Interviewer: How does a small helical protein grip a surface where greasy methionines and leucines lie among charged side chains and exposed backbone? That is the problem posed by this site on a haloacid dehalogenase-like hydrolase from Luteococcus.

The target is: MTTPAPRAIIWDWNGTLLDDVDLCVASLATAMTEHGLEPLDREAYRARFGWPIRDFYSSVGFVTDEAFTAGANHYLEFFWAGVAAVPLQPHAREVLQEVAELGLRQVLISATRQDQLSRQLAPHDLGGHFEAMLGVMEALDPNKEHVVTRWLSRTGLAPGEVVMVGDTNHDEEIAARLGTAFVRFAHGAQAPTPGTDSPLLDDLRDLVPLLRDRLDQA

The starting minibinder, 69 residues long, is: MSEEEELRELARDSLDVFFDLQPEMKGKSAEEVVEKFVKDMPDDIKNIKAQFDGVDEEQIVKVMAEILQ

Structure prediction before any mutation:
């Protein structure tokens, strides 16, 4: 017996529920162009994106602390101008409703700063689907792994009762370190790594039968 | 940093988001701002409560009023 029945889903935001990859690519391209760097197209972006973010910026040419800060500020300026118009991933609302109908708890946890996350979520009115929508805060939870760890502690959920859904290797690594299940969304910020063992979703709707099967096998 | 200081920091961030969304509330009294916040920002209230054991809306409101004064 290696996998308890799921009781909760931890949802990522950017690149998973929010269909923001094209805006991310455009925002980075703008920053790179302003800094005399050759911008990445979508395919190149997804092949190179990863955590830590500072290392990603360095890999594309923002090598010094000053260049990183300036590049990140340019990126965010463009991103903020466009993000309110970015739609949810196809079927995201339908899937959130169907997961709730399975009797599962849902929380949104993001590596985005809490204030930025709150601003991005405001146009979508998703709060009714989640127990909480949590980002990072330097003083409280400085990274996503801390947010997840603290949430597990406060809810009393065992990691094996939780399925994390995300679009990056970073999410998968957090799940592995904490002992949660992980399901990968294929079309977010980071292209899936060949050979990973995590289930891969091309369509968010495929999460529902996956969860139902796990509930039935418990 | 103490749990009280962490609560105050999160409350301050939440108020900053609120004023970005409703700039017409800048310059209003603490009582007016907090009353409007509670009405219009229930998700932020829920998120703060989720971060801290035993913190209720009354405590959140008190901390916000203190920040605004």
């Amino acid at each position: 017996m290696t996998t308890p029945a799921p009781r909760a889903i931890i949802w990522d935001w950017n690149g998973t529920l929010l269909d923001d990859v094209d805006l991310c690519v455009a925002s980075l391209a703008t920053a790179m162009t302003e800094h005399g760097l050759e911008p990445l197209d979508r395919e190149a972006y997804r092949a190179r994106f990863g955590w830590p973010i500072r290392d990603f910026y360095s890999s594309v040419g923002f090598v010094t602390d000053e260049a990183f800060t300036a590049g990140a500020n340019h990126y965010l300026e463009f991103f903020w101008a466009g993000v309110a118009a970015v739609p949810l991933q196809p079927h995201a609302r339908e899937v959130l409703q169907e997961v709730a109908e399975l009797g599962l708890r849902q929380v949104l946890i993001s590596a985005t700063r809490q204030d930025q996350l709150s601003r991005q979520l405001a146009p979508h009115d998703l709060g009714g689907h989640f127990e909480a929508m949590l980002g990072v805060m330097e003083a409280l939870d400085p990274n996503k792994e801390h947010v997840v760890t603290r949430w597990l502690s406060r809810t009393g959920l065992a990691p094996g009762e939780v399925v994390m859904v995300g679009d990056t290797n970073h999410d998968e690594e957090i799940a592995a370190r904490l002992g949660t299940a992980f399901v990968r969304f294929a079309h977010g910020a980071q292209a899936p790594t060949p050979g990973t063992d995590s289930p891969l979703l091309d369509d968010l709707r495929d999460l529902v039968p996956l969860l139902r099967d796990r509930l039935d096998q418990a | 940093m103490s749990e009280e200081e962490e609560l105050r920091e999160l409350a301050r961030d939440s108020l900053d988001v609120f004023f970005d969304l409703q700039p017409e509330m800048k310059g209003k009294s603490a009582e007016e701002v907090v009353e409007k916040f509670v009405k219009d920002m229930p998700d932020d209230i829920k998120n703060i409560k989720a971060q801290f054991d035993g913190v209720d809306e009354e405590q959140i409101v008190k901390v916000m009023a203190e920040i605004l004064q």

Designer: Every structure and binding effect here is inferred by computation, not observed. Binder helix 1 lies along target residues D115, S118, R119 and A122 and reaches the loop holding M137 and L140. Helix 3 meets the target strand at M133 and L134. Throughout, residues numbered above 100 are the target's, and the rest are the binder's.

Interviewer: Is D44->G/F52->L predicted to disrupt association with the target?

Designer: Yes, severely. In the starting design, D44 grazes S118 and the backbone of F52 hydrogen-bonds to R154. The variant has no reliable docked arrangement. Glycine may weaken helix 3, or the lost ring may matter, but the effects can't be separated.

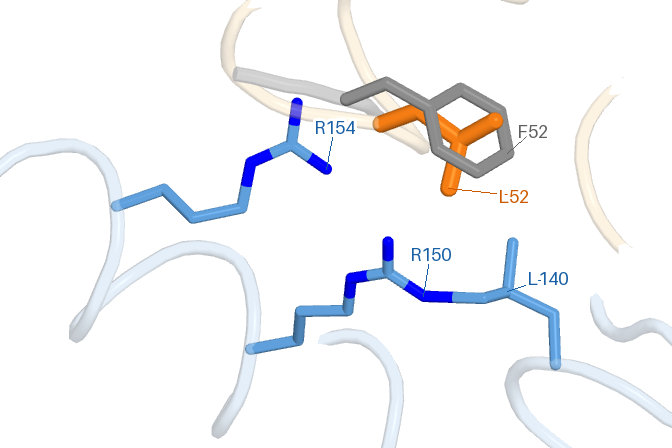
F52->L, overlaid on the earlier pose near target L140, R150 and R154, with the old side chain gray, the new one orange and target residues blue. Dashes in these pictures mark polar contacts in a single prediction; the text counts only contacts that most of the models share.

Interviewer: Describe the change in predicted affinity from L21->M/N47->Q.

Designer: It falls sharply. L21 rests against A122, while N47 lies against M133 and hydrogen-bonds to its backbone. The variant can't be placed with confidence. Glutamine's extra carbon might push the amide out of register with the strand, though either mutation could be responsible.

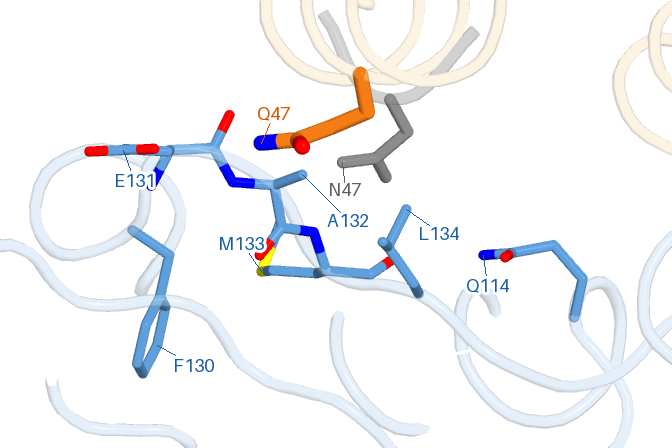
N47->Q, overlaid on the earlier pose near target A132, M133 and L134.

Interviewer: Suppose E9->S/L21->M were present. Would the predicted binding be poorer?

Designer: No, about as good as before, so the starting design stays. S9 gives up the glutamate's contact with M137, and M21 only brushes A122. V17 leaves D115, while E6 reaches M137 and L10 reaches Q114. Since M21 is tolerated here, N47->Q looks the likelier cause of the previous loss.

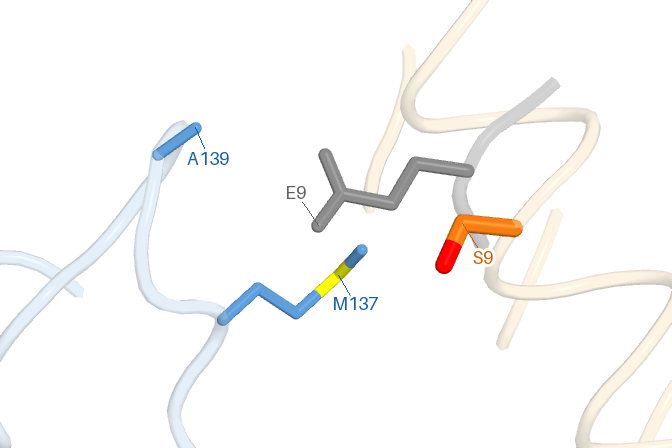
E9->S beside target M137 and A139.

Interviewer: Does V17->T disrupt the modelled association?

Designer: Yes, it does. Valine nestles against D115, S118 and R119, whereas threonine only skims R119 and A122. The D20 salt bridge to R119 also goes, despite new contacts from E6 to the target loop. The shapes are similar, so I infer that this spot prefers a methyl to a hydroxyl.

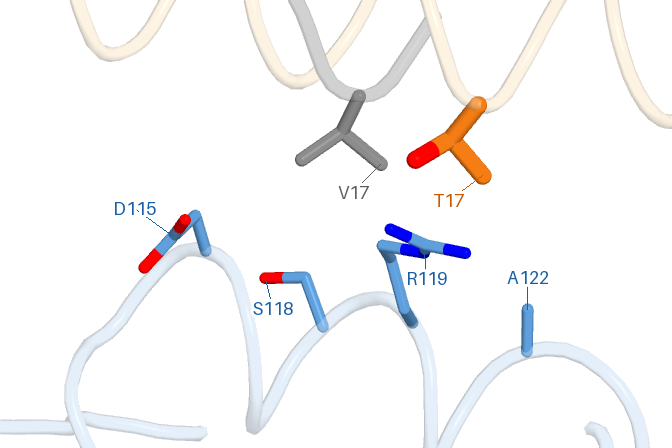
V17->T among target D115, S118, R119 and A122.

Interviewer: What happens to predicted affinity with E6->F/Q51->Y?

Designer: It rises, and this becomes the running best. F6 touches L140, as the glutamate does. Q51 lies against L134, but Y51 spans L134, M137 and L140 and hydrogen-bonds to Q114 and the G135 backbone. Covering that hydrophobic patch plausibly explains the gain, though the mutations arrive together.

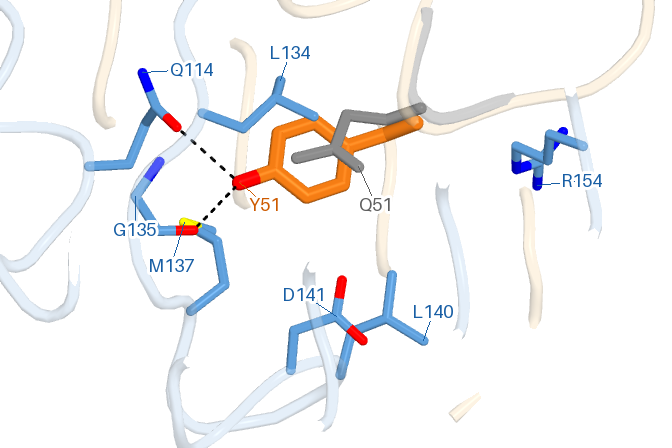
Q51->Y with target Q114, L134, G135, M137 and L140.

Interviewer: Would adding D20->A/Y51->W make a poorer binder in the predictions?

Designer: Yes, a poorer one. A20 still touches R119 but can't form a salt bridge. W51 keeps L134 yet shifts toward D141, V147 and R150, abandoning M137, L140 and the tyrosine's side-chain hydrogen bonds. The lost charge pair or the larger ring could each be costly.

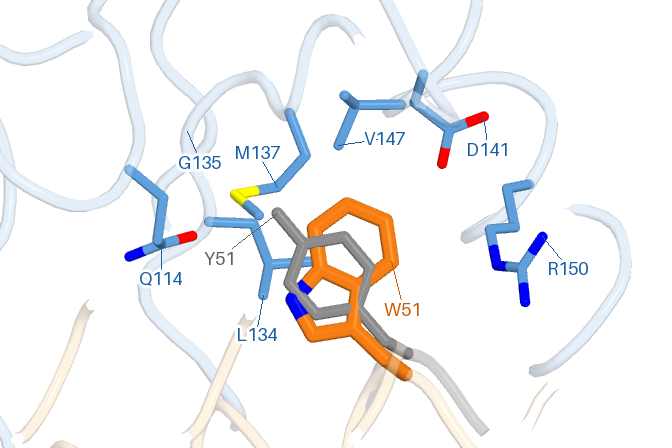
Y51->W with target L134, M137, D141, V147 and R150.

Interviewer: Is D13->S/D43->G expected to disrupt association?

Designer: Yes, badly. D13 has no lasting contact, and S13 merely grazes D115. G43 removes a negative charge near D125, which might seem helpful, but it also loses contact with M133, and V17 slips off D115. Lost packing and a floppier helix 3 are possible causes.

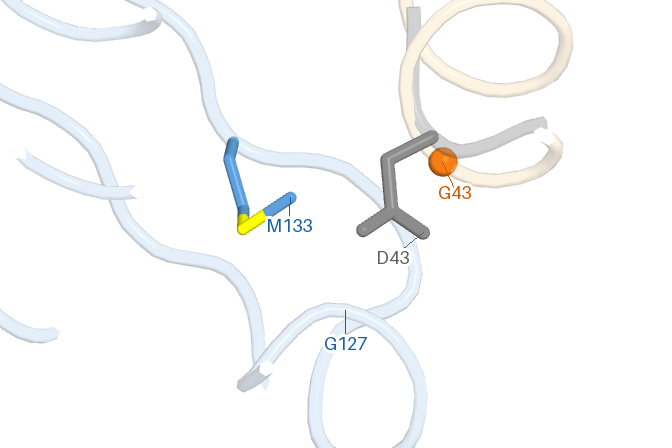
D43->G near target G127 and M133.

Interviewer: How does predicted affinity respond to F6->E/D44->E?

Designer: It rises, giving a new running best. Position 6 regains its original glutamate and goes from lying against L140 to brushing it and A139. E44 hydrogen-bonds to S118, which the shorter aspartate hardly reaches, and Y51 adds contact with D141. The longer reach may be what helps, but it isn't isolated.

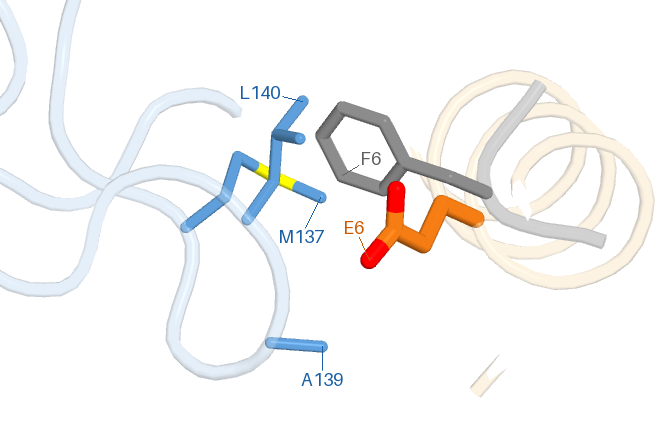
F6->E near target M137, A139 and L140.

Interviewer: Suppose A65->L were present. Would the modelled binding suffer?

Designer: No, it is about as good, and the mutation isn't kept. Neither alanine nor leucine at this helix 4 position engages the target, so the added bulk has no target surface to cover.

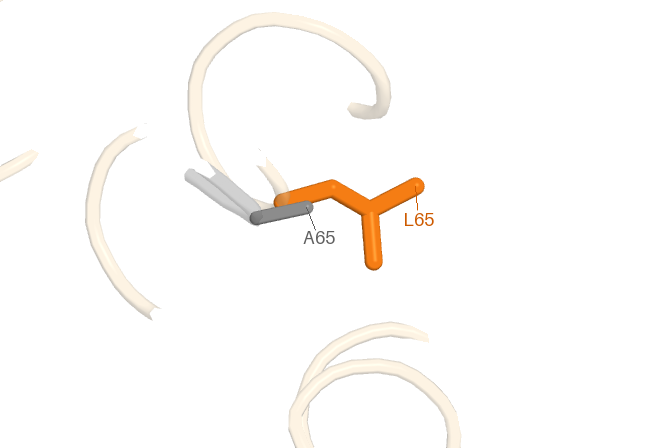
A65->L, with no target residue close enough to draw.

Interviewer: Does S2->T disrupt the predicted association?

Designer: No, it is essentially unaffected, and S2 stays. Neither side chain holds on to the target. The Y51 backbone loses a hydrogen bond to R150, at no evident cost.

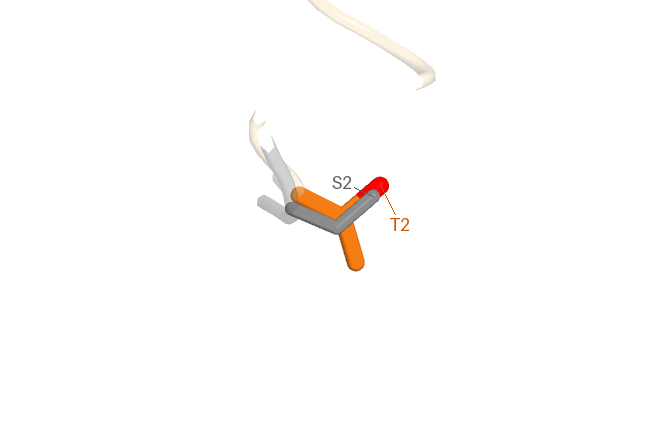
S2->T, with no target residue within drawing range.

Interviewer: Describe the change in predicted affinity from M1->S.

Designer: It holds steady, so the running best stands. M1 only flicks against A139, and serine loses even that. The binder's tip seems to contribute little.

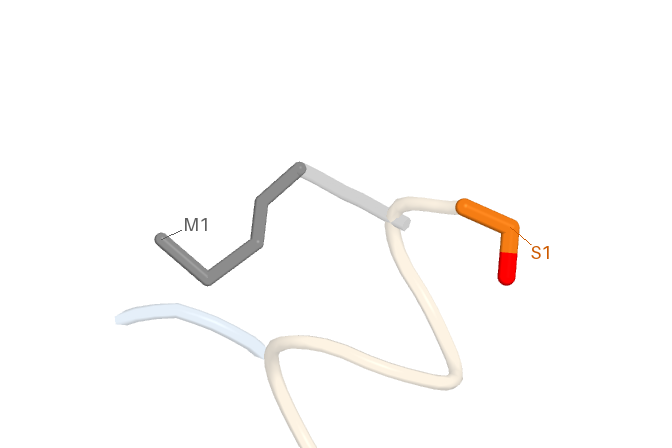
M1->S, with the old binder overlaid on the new pose and no target residue near enough to draw.

Interviewer: With Y51->F, would we expect a poorer binder?

Designer: No, a better one, and it becomes the running best. Removing the hydroxyl sacrifices the hydrogen bonds to Q114 and G135, and the D141 contact goes too. The ring still sits against Q114, L134, M137 and L140. Its backbone bonds to R154 instead of R150, and L10 gains Q114. I infer that the hydroxyl's bonds don't repay the cost of taking it out of water.

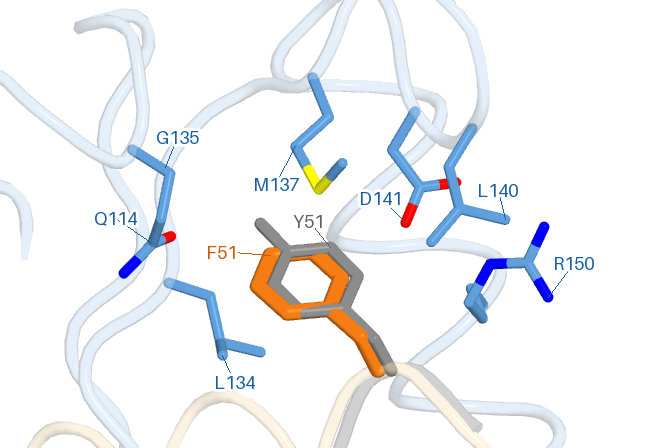
Y51->F with target Q114, L134, G135, M137 and L140.

Interviewer: Is D20->E/F51->Y predicted to disrupt association?

Designer: Yes, greatly. E20 keeps the salt bridge to R119, and Y51 recovers its bonds to Q114 and G135. However, L10 leaves Q114, and D53 loses its salt bridge to R154. The drop exceeds what tyrosine versus phenylalanine alone suggests, so the longer acid may add to it.

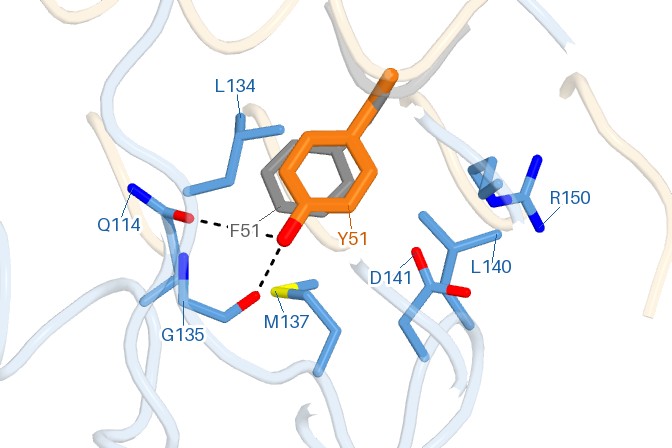
F51->Y with target Q114, L134, G135, M137 and D141.

Interviewer: Where does V17->D/E44->Q take predicted affinity?

Designer: Far down, and no dependable pose emerges. V17 sits against D115, S118 and R119, and E44 bonds to S118. Aspartate would put a negative charge beside D115, where even threonine is unfavorable. That is a plausible cause, although Q44 may share the blame.

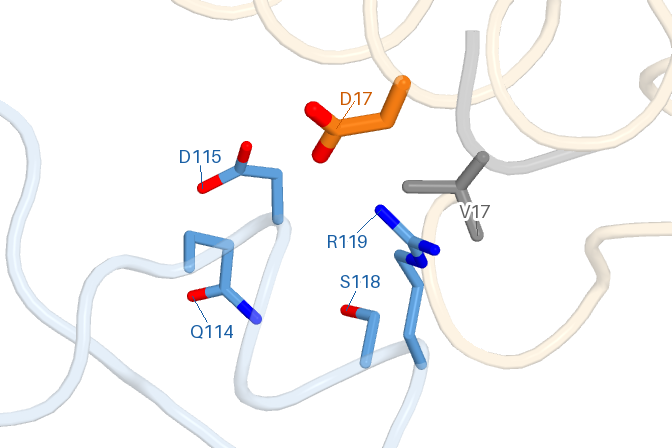
V17->D, shown with target Q114, D115, S118 and R119.

Interviewer: Suppose L10->Y/F51->N were present. Would the predicted binding be poorer?

Designer: No, about as good, and the running best is retained. N51 gives up Q114, L134 and M137, keeps L140 and hydrogen-bonds to R150. A50 also leaves L134, and E6 leaves L140. Meanwhile, Y10 keeps the leucine's contacts with Q114 and M137, adds L140 and hydrogen-bonds to Q114. A ring on helix 1 may be compensating for the one removed from helix 3.

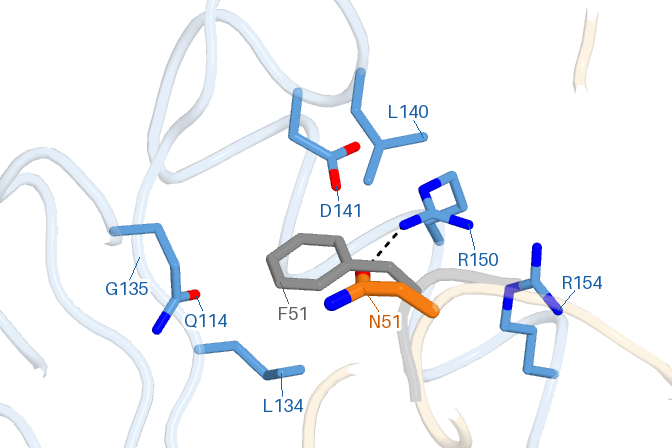
F51->N with target Q114, L134, L140, R150 and R154.

Interviewer: Does D43->N disrupt the computed association?

Designer: No, it is about the same, and D43 stays. Asparagine preserves the M133 contact while removing the like charge near D125. That repulsion therefore seems minor. Together with the glycine variant, this hints that having a side chain here matters more than its charge.

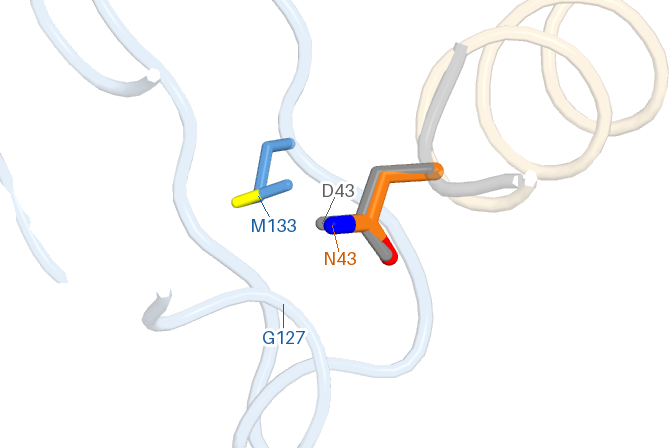
D43->N near target G127 and M133.

Interviewer: Describe the change in predicted affinity from V17->N/N47->K.

Designer: It falls steeply, and the binder has no trustworthy placement. The mutations replace both the valine against the target helix and the amide bonded to the M133 backbone. Asparagine may be too polar at 17, or lysine too long at 47, and this variant can't distinguish them.

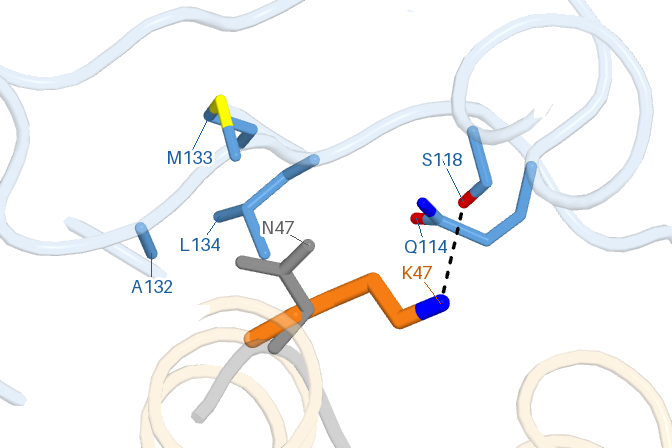
N47->K, shown with target S118, A132, M133 and L134.

Interviewer: Which design is best overall?

Designer: The one reached with Y51->F. It differs from the start by D44->E/Q51->F and is predicted to bind far better, with a confidently modelled interface.

Its sequence is: MSEEEELRELARDSLDVFFDLQPEMKGKSAEEVVEKFVKDMPDEIKNIKAFFDGVDEEQIVKVMAEILQ

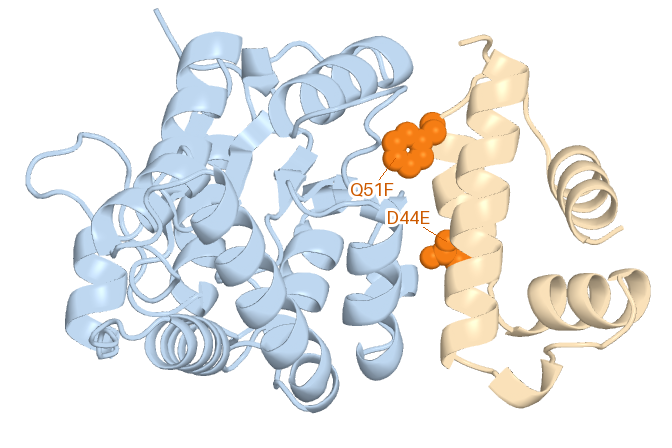
The whole final complex, with the target pale blue, the binder pale orange and side chains that differ from the start as orange spheres.

Interviewer: So what does this target want from a binder?

Designer: The predictions favor an aromatic ring over the target's L134, M137 and L140 patch. Phenylalanine at binder position 51 does better than tyrosine, and tyrosine at 10 may offer an alternative when 51 is asparagine. They also favor a small nonpolar side chain at 17, valine here, against the target helix.

Around these, they favor asparagine at 47 for the M133 backbone, glutamate at 44 for S118 and aspartate at 20 for R119, although that evidence comes from paired mutations. K46 bonds to the backbone of G127 and F130, and D53 pairs with R154, but neither is varied.

They argue against polar residues at 17 and, less certainly, longer side chains at 47, tryptophan at 51 and glycine at 43 or 44. The changes at 1, 2 and 65, and neutralizing 43, make little predicted difference.